# Design review: a minibinder against a Bacillota DinB-like domain-containing protein

Target sequence: MSDNNDQNSIDSLRNALNFQFDISWQMLEIHLKGLENQECLWRPGSRGLHVVNQLGIWKADWLDSEDYDIGPPSIAWLTWHIIFWWSMVFDYSFGNGMLTREDIQWPGDMTVVREKIEQLHDDWKNRITTLSDKELLSCEKTKWPFEEKPLYELAAWLNLELMKNASEIGYCRFLYTSRKK

Starting binder sequence: SEEEFLKKAEKEVDKAIKGEISKNSRYTLVEYLWDEIQRSKGNPEKAARLKKMLDRLLKSDPELADWFEDSYLD

In silico complex, binder last:
């Protein structure tokens, strides 16, 4: 009885995490549809996090605080940010843990950006689907962005980060459409 | 070298004006030129060449020019 209740609880946890992930992903897919460089490189304000080309290499802005006078980020920055935290999660939980923020470049073209984000999505979905219950409950692999938490809390955090960035992209797309009014 | 860099940039602008690069690439090229101009404030001759490249590109494409003005609010 106790073992069946524990298994049912873990199954329910997986179902809730997968449902939240799939919905958040669908939201991002909606907002990325038809998105091209013209829109993603548009800056909503005179200040804000953006991407910078240095000698043929696209690097993203970074600030240590989230003060409101930083300004709104561009969609290009938000797509880089998705690639950033997804790549970091993979590397620190399932790779060698050597990746740095500075290693992660913006691809320079929305076609390539979309392909990279789709690959990260597919890889993550496959990884989470194949994890054992023991691995899901383990604290051993949660090393970034936080440590010593069960892996399912990392998965929950990832769902929140995905939805947050997807919503920000969607809002920027509304701003872009309205920019000439 | 710096001269090789500037020649490559001019070649890309020439391609853009001739309609030989994608629409996405035109916006990327504008960002590239703008960023290099900002980095060249200590080198007026380089900055002037880059500004001429940007001006040529924007004059060739009114939609791109309108977008550029819109993106860099005063």
């Amino acid at each position: 009885m106790s073992d069946n209740n524990d298994q049912n609880s873990i199954d329910s946890l997986r179902n809730a995490l997968n449902f939240q992930f799939d919905i958040s992903w669908q939201m991002l897919e909606i907002h990325l549809k038809g998105l091209e460089n013209q829109e993603c490189l548009w800056r909503p304000g005179s200040r804000g996090l953006h991407v910078v080309n240095q000698l043929g290499i696209w690097k993203a802005d970074w600030l240590d605080s989230e003060d409101y006078d930083i300004g709104p980020p561009s969609i290009a920055w938000l797509t880089w940010h998705i690639i950033f935290w997804w790549s970091m999660v993979f590397d620190y939980s399932f790779g060698n843990g050597m990746l740095t923020r500075e290693d992660i470049q913006w691809p320079g073209d929305m076609t390539v950006v979309r392909e990279k984000i789709e690959q990260l999505h597919d890889d993550w979905k496959n990884r989470i689907t194949t994890l054992s219950d023991k691995e899901l409950l383990s604290c051993e692999k949660t090393k970034w962005p936080f440590e010593e938490k069960p892996l399912y809390e990392l998965a929950a955090w990832l769902n929140l980060e995905l939805m947050k960035n997807a919503s920000e992209i969607g809002y920027c797309r509304f701003l872009y459409t309205s920019r000439k009014k | 070298s710096e001269e090789e860099f500037l020649k490559k940039a001019e070649k890309e602008v020439d391609k853009a004006i001739k309609g030989e690069i994608s629409k996405n690439s035109r916006y990327t090229l504008v960002e590239y030129l703008w960023d290099e101009i900002q980095r060249s404030k200590g080198n007026p001759e380089k900055a002037a060449r880059l500004k001429k490249m940007l001006d040529r590109l924007l004059k060739s494409d009114p939609e791109l020019a309108d977008w550029f003005e819109d993106s860099y609010l005063d």

The target is a DinB-like domain-containing protein from Bacillota, and the sequence shown may be a single domain of it. The site under review combines helical residues (Asn37, Gln38, Leu41, Tyr176, Arg179), strand residues (Val51 through Gln54, and Trp58) and loop residues (Glu36, Trp42, Arg43, Leu55, Gly56, Gly108, Asp109). All structures and binding outcomes here are computed, not measured.

The binder is a helical protein of 74 residues that begins with no reliable placement on the target. Each variant makes one substitution in the template, meaning the leading design at that point.

## Binder helices 2 and 4

The first variant carries Arg39→Ser; predicted target binding is diminished. A long, positively charged side chain on helix 2 gives way to a short polar one. Neither version docks convincingly, so no contact explains the loss, and Arg39 stays.

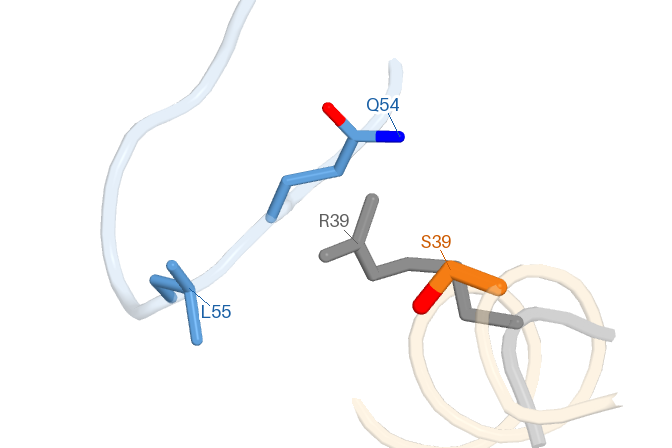
Binder Arg39→Ser near target Gln54 and Leu55, with the old side chain in gray, the new one in orange and target residues in blue. Only one of the repeated predictions is pictured each time, with dashes for its possible hydrogen bonds; the discussion ignores those that don't recur across predictions.

If Asn24→His is introduced, the computed verdict for binding is impairment. The small amide on helix 2 becomes a bulkier ring, but the binder's position is uncertain before and after, leaving the cause open.

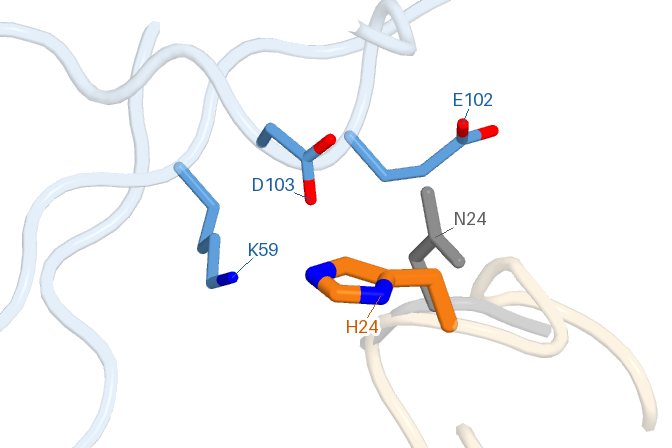
Binder Asn24→His, with the old binder laid onto the new pose, beside target Lys59, Glu102 and Asp103.

Predicted binding to the target, given Trp67→Phe, drops. This helix 4 position remains aromatic but loses ring surface and the indole hydrogen-bond donor. Without a dependable complex for either version, it is unclear which matters.

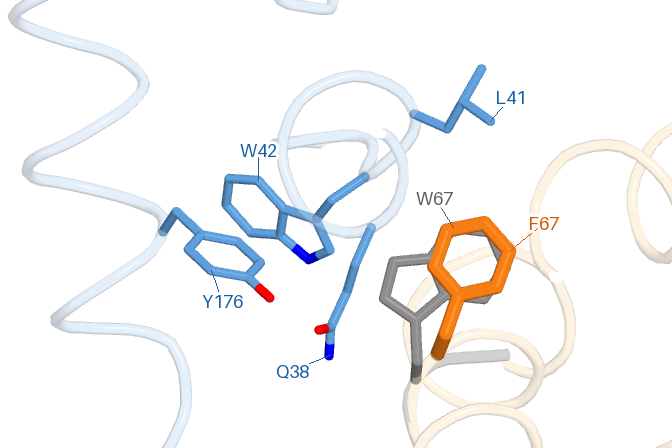
Binder Trp67→Phe with target Gln38, Leu41, Trp42 and Tyr176.

The next variant carries Glu36→Leu on binder helix 2; modelled binding is weakened. Replacing the acid with a hydrophobic side chain leaves the docking unresolved, and the binder keeps its glutamate.

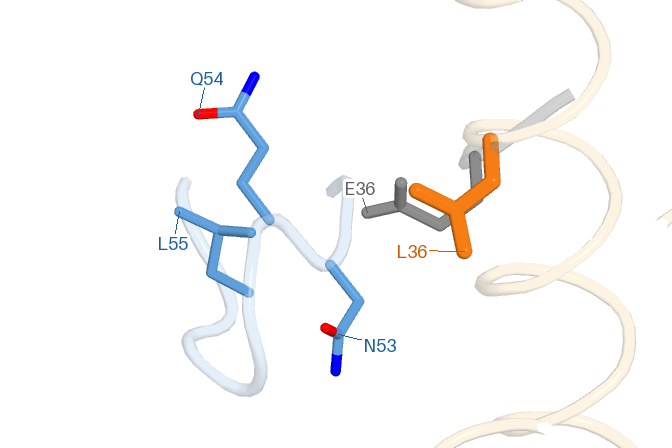
Binder Glu36→Leu with target Asn53, Gln54 and Leu55.

If Thr28→Glu is introduced, binding is expected to suffer. The substitution adds length and negative charge to helix 2, though there are no trustworthy contacts by which to judge either change.

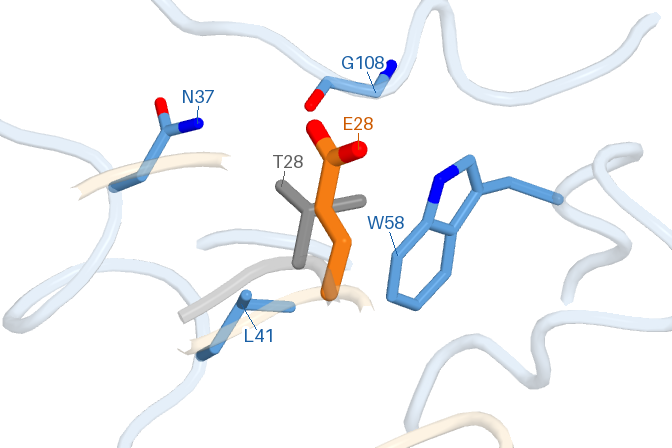
Binder Thr28→Glu with target Asn37, Leu41, Trp58 and Gly108.

Computed binding, given Tyr27→Phe, falls. Only the hydroxyl is removed, which suggests that this group is useful, but neither model is certain enough to identify a partner for it.

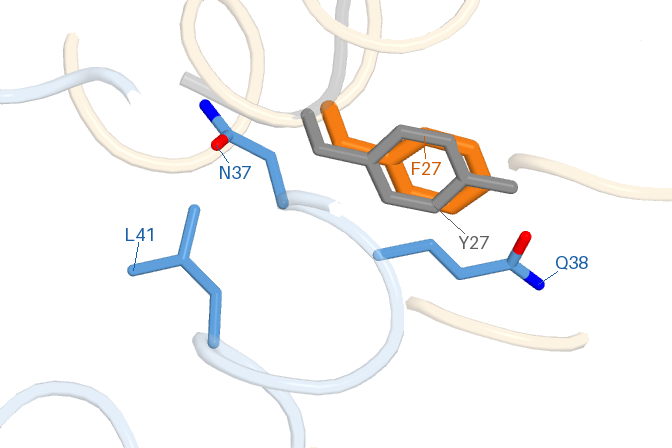
Binder Tyr27→Phe with target Asn37, Gln38 and Leu41.

## The middle of helix 2 and the target strands

This variant carries Asp35→Met; predicted binding is roughly preserved. The binder lacks a settled position with either residue, so the tie says little about what a formed interface would need here. The starting sequence remains the template.

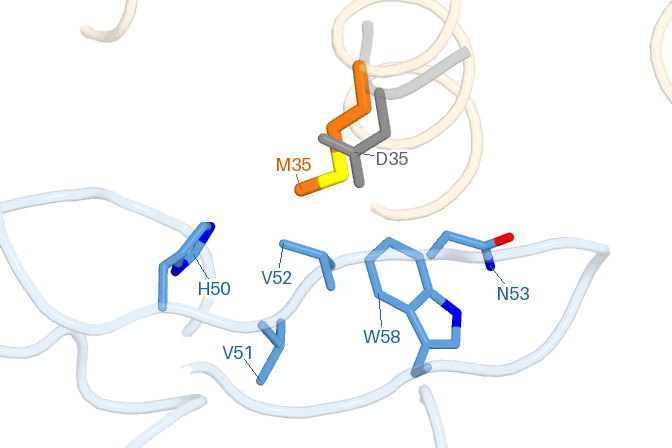
Binder Asp35→Met with target His50, Val51, Val52, Asn53 and Trp58.

If Glu31→Val is introduced, the predicted verdict for binding is improvement. The binder now takes up a credible position, with Val31 resting against target Leu41 and Trp58. The likely reason is that these side chains form a hydrophobic patch, where a carboxylate would be costly to bury and a compact nonpolar group fits well. Val31 enters the template.

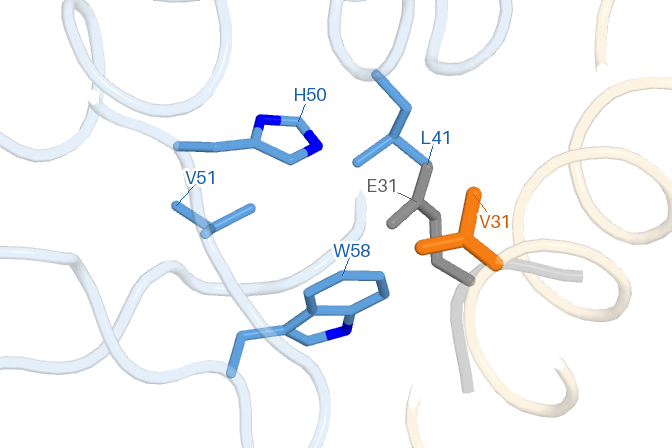
Binder Glu31→Val with target Leu41, His50, Val51 and Trp58.

Modelled binding, given Asp35→Tyr, drops sharply. In the template, Asp35 lies against target Val52 and hydrogen bonds to the backbone of target Asn53. With tyrosine, the whole binder loses its defined placement. The large ring probably cannot reproduce that close polar contact. Methionine may have been tolerated earlier because there was no established interface to disrupt.

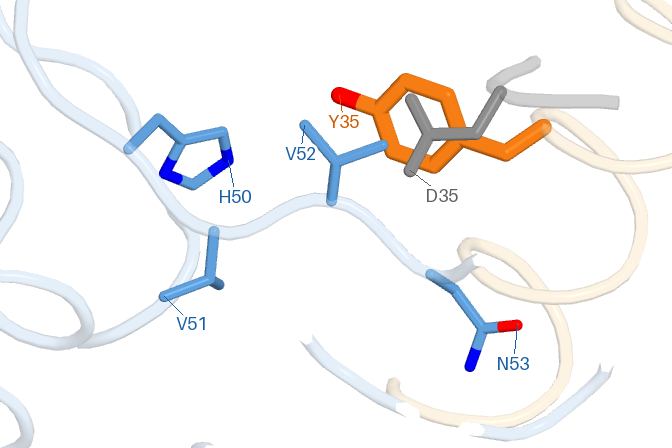
Binder Asp35→Tyr with target His50, Val51, Val52 and Asn53.

The next variant carries Thr28→Asn; predicted target binding is greatly enhanced. Thr28 hydrogen bonds to target Asn37 and sits against target Trp58. Asparagine keeps both interactions and adds a hydrogen bond to the backbone of target Gly108, while elsewhere a salt bridge between binder Asp66 and target Lys180 disappears.

The amide plausibly reaches a loop that threonine cannot, and it can donate hydrogen bonds, unlike the charged glutamate tried here in the starting design. Asn28 is carried forward with Val31.

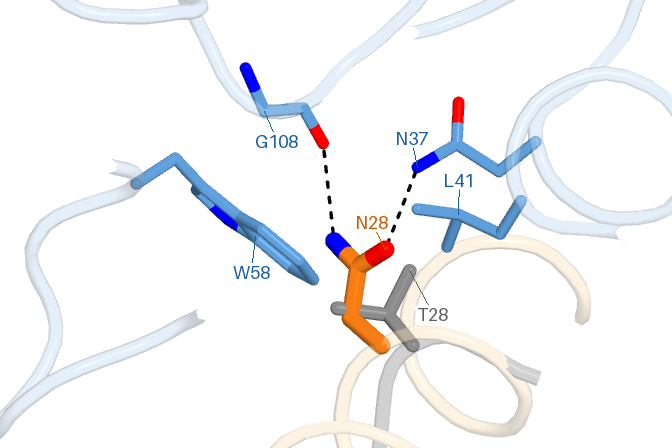
Binder Thr28→Asn with target Asn37, Leu41, Trp58 and Gly108.

If Asp35→Glu is introduced, the prediction is impaired binding. In the current template, Asp35 forms a salt bridge with target Arg43 alongside its contacts with Val52 and the Asn53 backbone. Glutamate retains the bridge and the packing but loses the backbone hydrogen bond. New hydrogen bonds from binder Asn24 to target Asp109 and from binder Glu63 to target Gln38 do not compensate. Charge alone appears insufficient, as the extra methylene probably carries the carboxylate out of line with the strand.

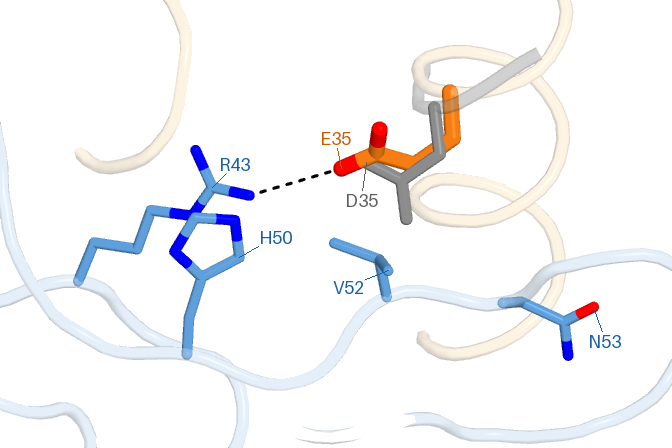
Binder Asp35→Glu with target Arg43, His50, Val52 and Asn53.

## The flanks around target Gln38 and Leu55

Expected binding, given Glu63→Gln, stays about level. Glu63 on helix 4 only grazes target Gln38, and glutamine makes no persistent contact with the target. Binder Tyr32 picks up a contact with target Leu55, without evident benefit. Position 63 looks peripheral, and the template is unchanged.

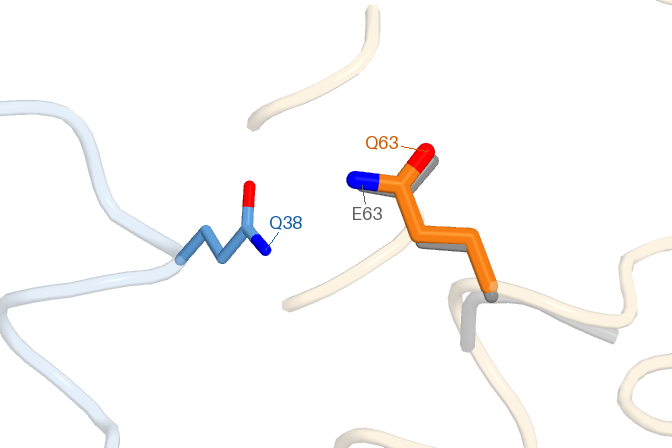
Binder Glu63→Gln with target Gln38.

This variant carries Tyr32→Ala; computed binding is enhanced. Alanine touches target Asn53 just as tyrosine does, and binder Glu36 now leans on target Leu55. Removing the ring may let helix 2 settle more closely against this edge of the site, and alanine's strong preference for helices could also help. Ala32 joins the template.

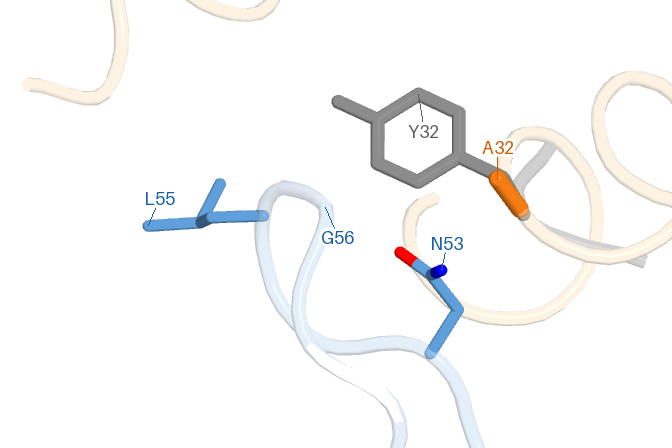
Binder Tyr32→Ala with target Asn53, Leu55 and Gly56.

If Asn24→Arg is introduced, the modelled verdict is weaker binding. Asn24 hydrogen bonds to target Glu36 and to the backbone of target Asn37, against which it also nestles. Arginine forms salt bridges with target Glu36 and Asp109, lies along Asn37 and Asp109, and hydrogen bonds to Thr111, but gives up the backbone bond.

These attractive-looking contacts do not by themselves explain the decline. One possibility is that ion pairs made by a long, flexible side chain are worth less than a short amide's fit to the backbone. Histidine's earlier result is also consistent with a preference for asparagine, which stays.

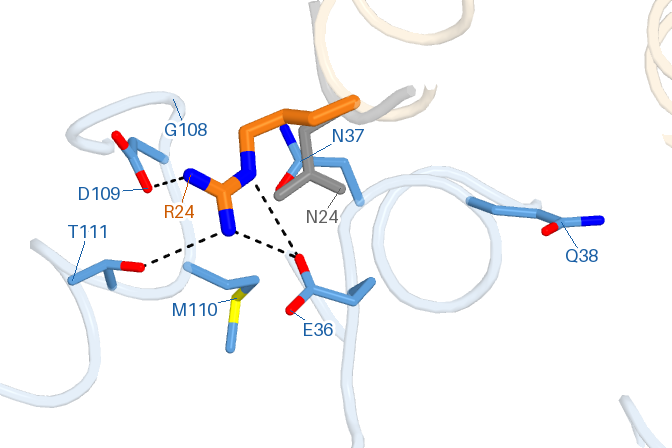
Binder Asn24→Arg with target residues including Glu36, Asn37, Asp109 and Thr111.

Predicted binding, given Tyr27→Lys, falls steeply. Tyr27 both lies against target Gln38 and hydrogen bonds to it, whereas the lysine variant can no longer be placed reliably. Together with the phenylalanine result, this suggests that the position benefits from a rigid ring tipped with a hydroxyl.

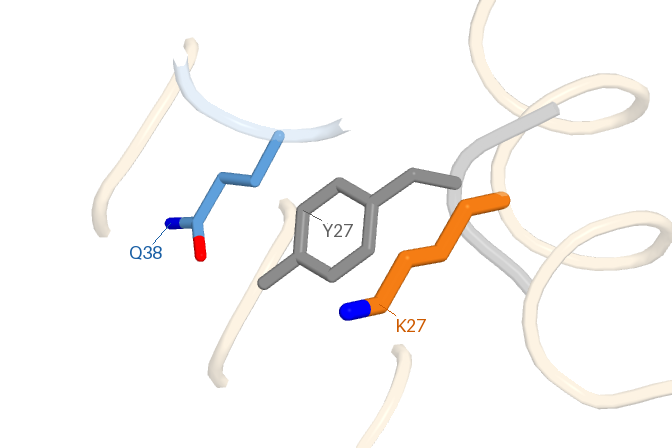
Binder Tyr27→Lys with target Gln38.

## The whole interface

The best design overall combines Glu31→Val, Thr28→Asn and Tyr32→Ala. It is predicted to bind far better than the starting design, and its interface is modelled with confidence.

Final binder sequence: SEEEFLKKAEKEVDKAIKGEISKNSRYNLVVALWDEIQRSKGNPEKAARLKKMLDRLLKSDPELADWFEDSYLD

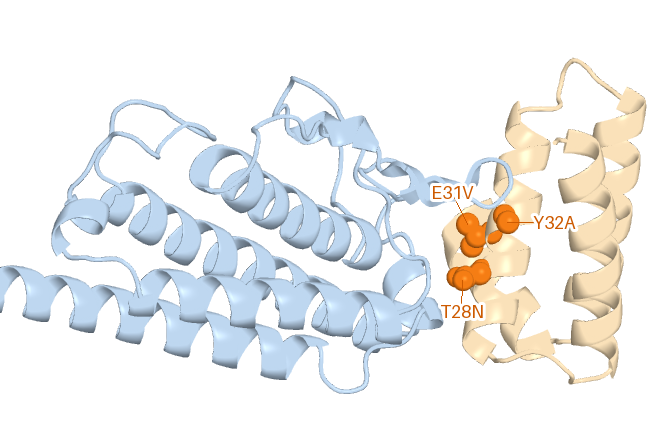
The whole final complex, with the target in pale blue, the binder in pale orange and the side chains that differ from the start as orange spheres.

Helix 2 carries much of this interface. At its center, the predictions favor a compact hydrophobic residue at binder position 31 against target Leu41 and Trp58, and a small residue at 32 beside target Asn53. Around these they favor short polar side chains that meet the target backbone: binder Asn24 at target Asn37, Asn28 at Gly108, and Asp35 at Asn53, with the aspartate also pairing with target Arg43. Tyrosine is preferred at 27, facing target Gln38, to which binder Lys23 also hydrogen bonds. Farther along, binder Glu36 and Arg39 cover target Asn53 through Leu55, helped by Phe5 from helix 1.

Helix 4 supplies the rest. Binder Trp67 lies across target Gln38, Leu41 and Trp42 and hydrogen bonds to the Gln38 backbone, which a phenylalanine side chain could not do. Binder Asp70 engages target Trp42 and Arg179, while binder Ser71 and Tyr72 contact target Leu41 through Arg43, although substitutions at 70 to 72 are untested.

The predictions argue against glutamate at binder positions 28 and 31, tyrosine at 32, larger residues at 24, lengthening Asp35 once the interface has formed, and losing the ring or hydroxyl at 27. Replacing binder Glu36, Arg39 or Trp67 is also disfavored, though each was tried only once, in a binder with no clear placement. On this target, they favor a covered hydrophobic patch and well-matched hydrogen bonds to the backbone over extra contacts from longer side chains.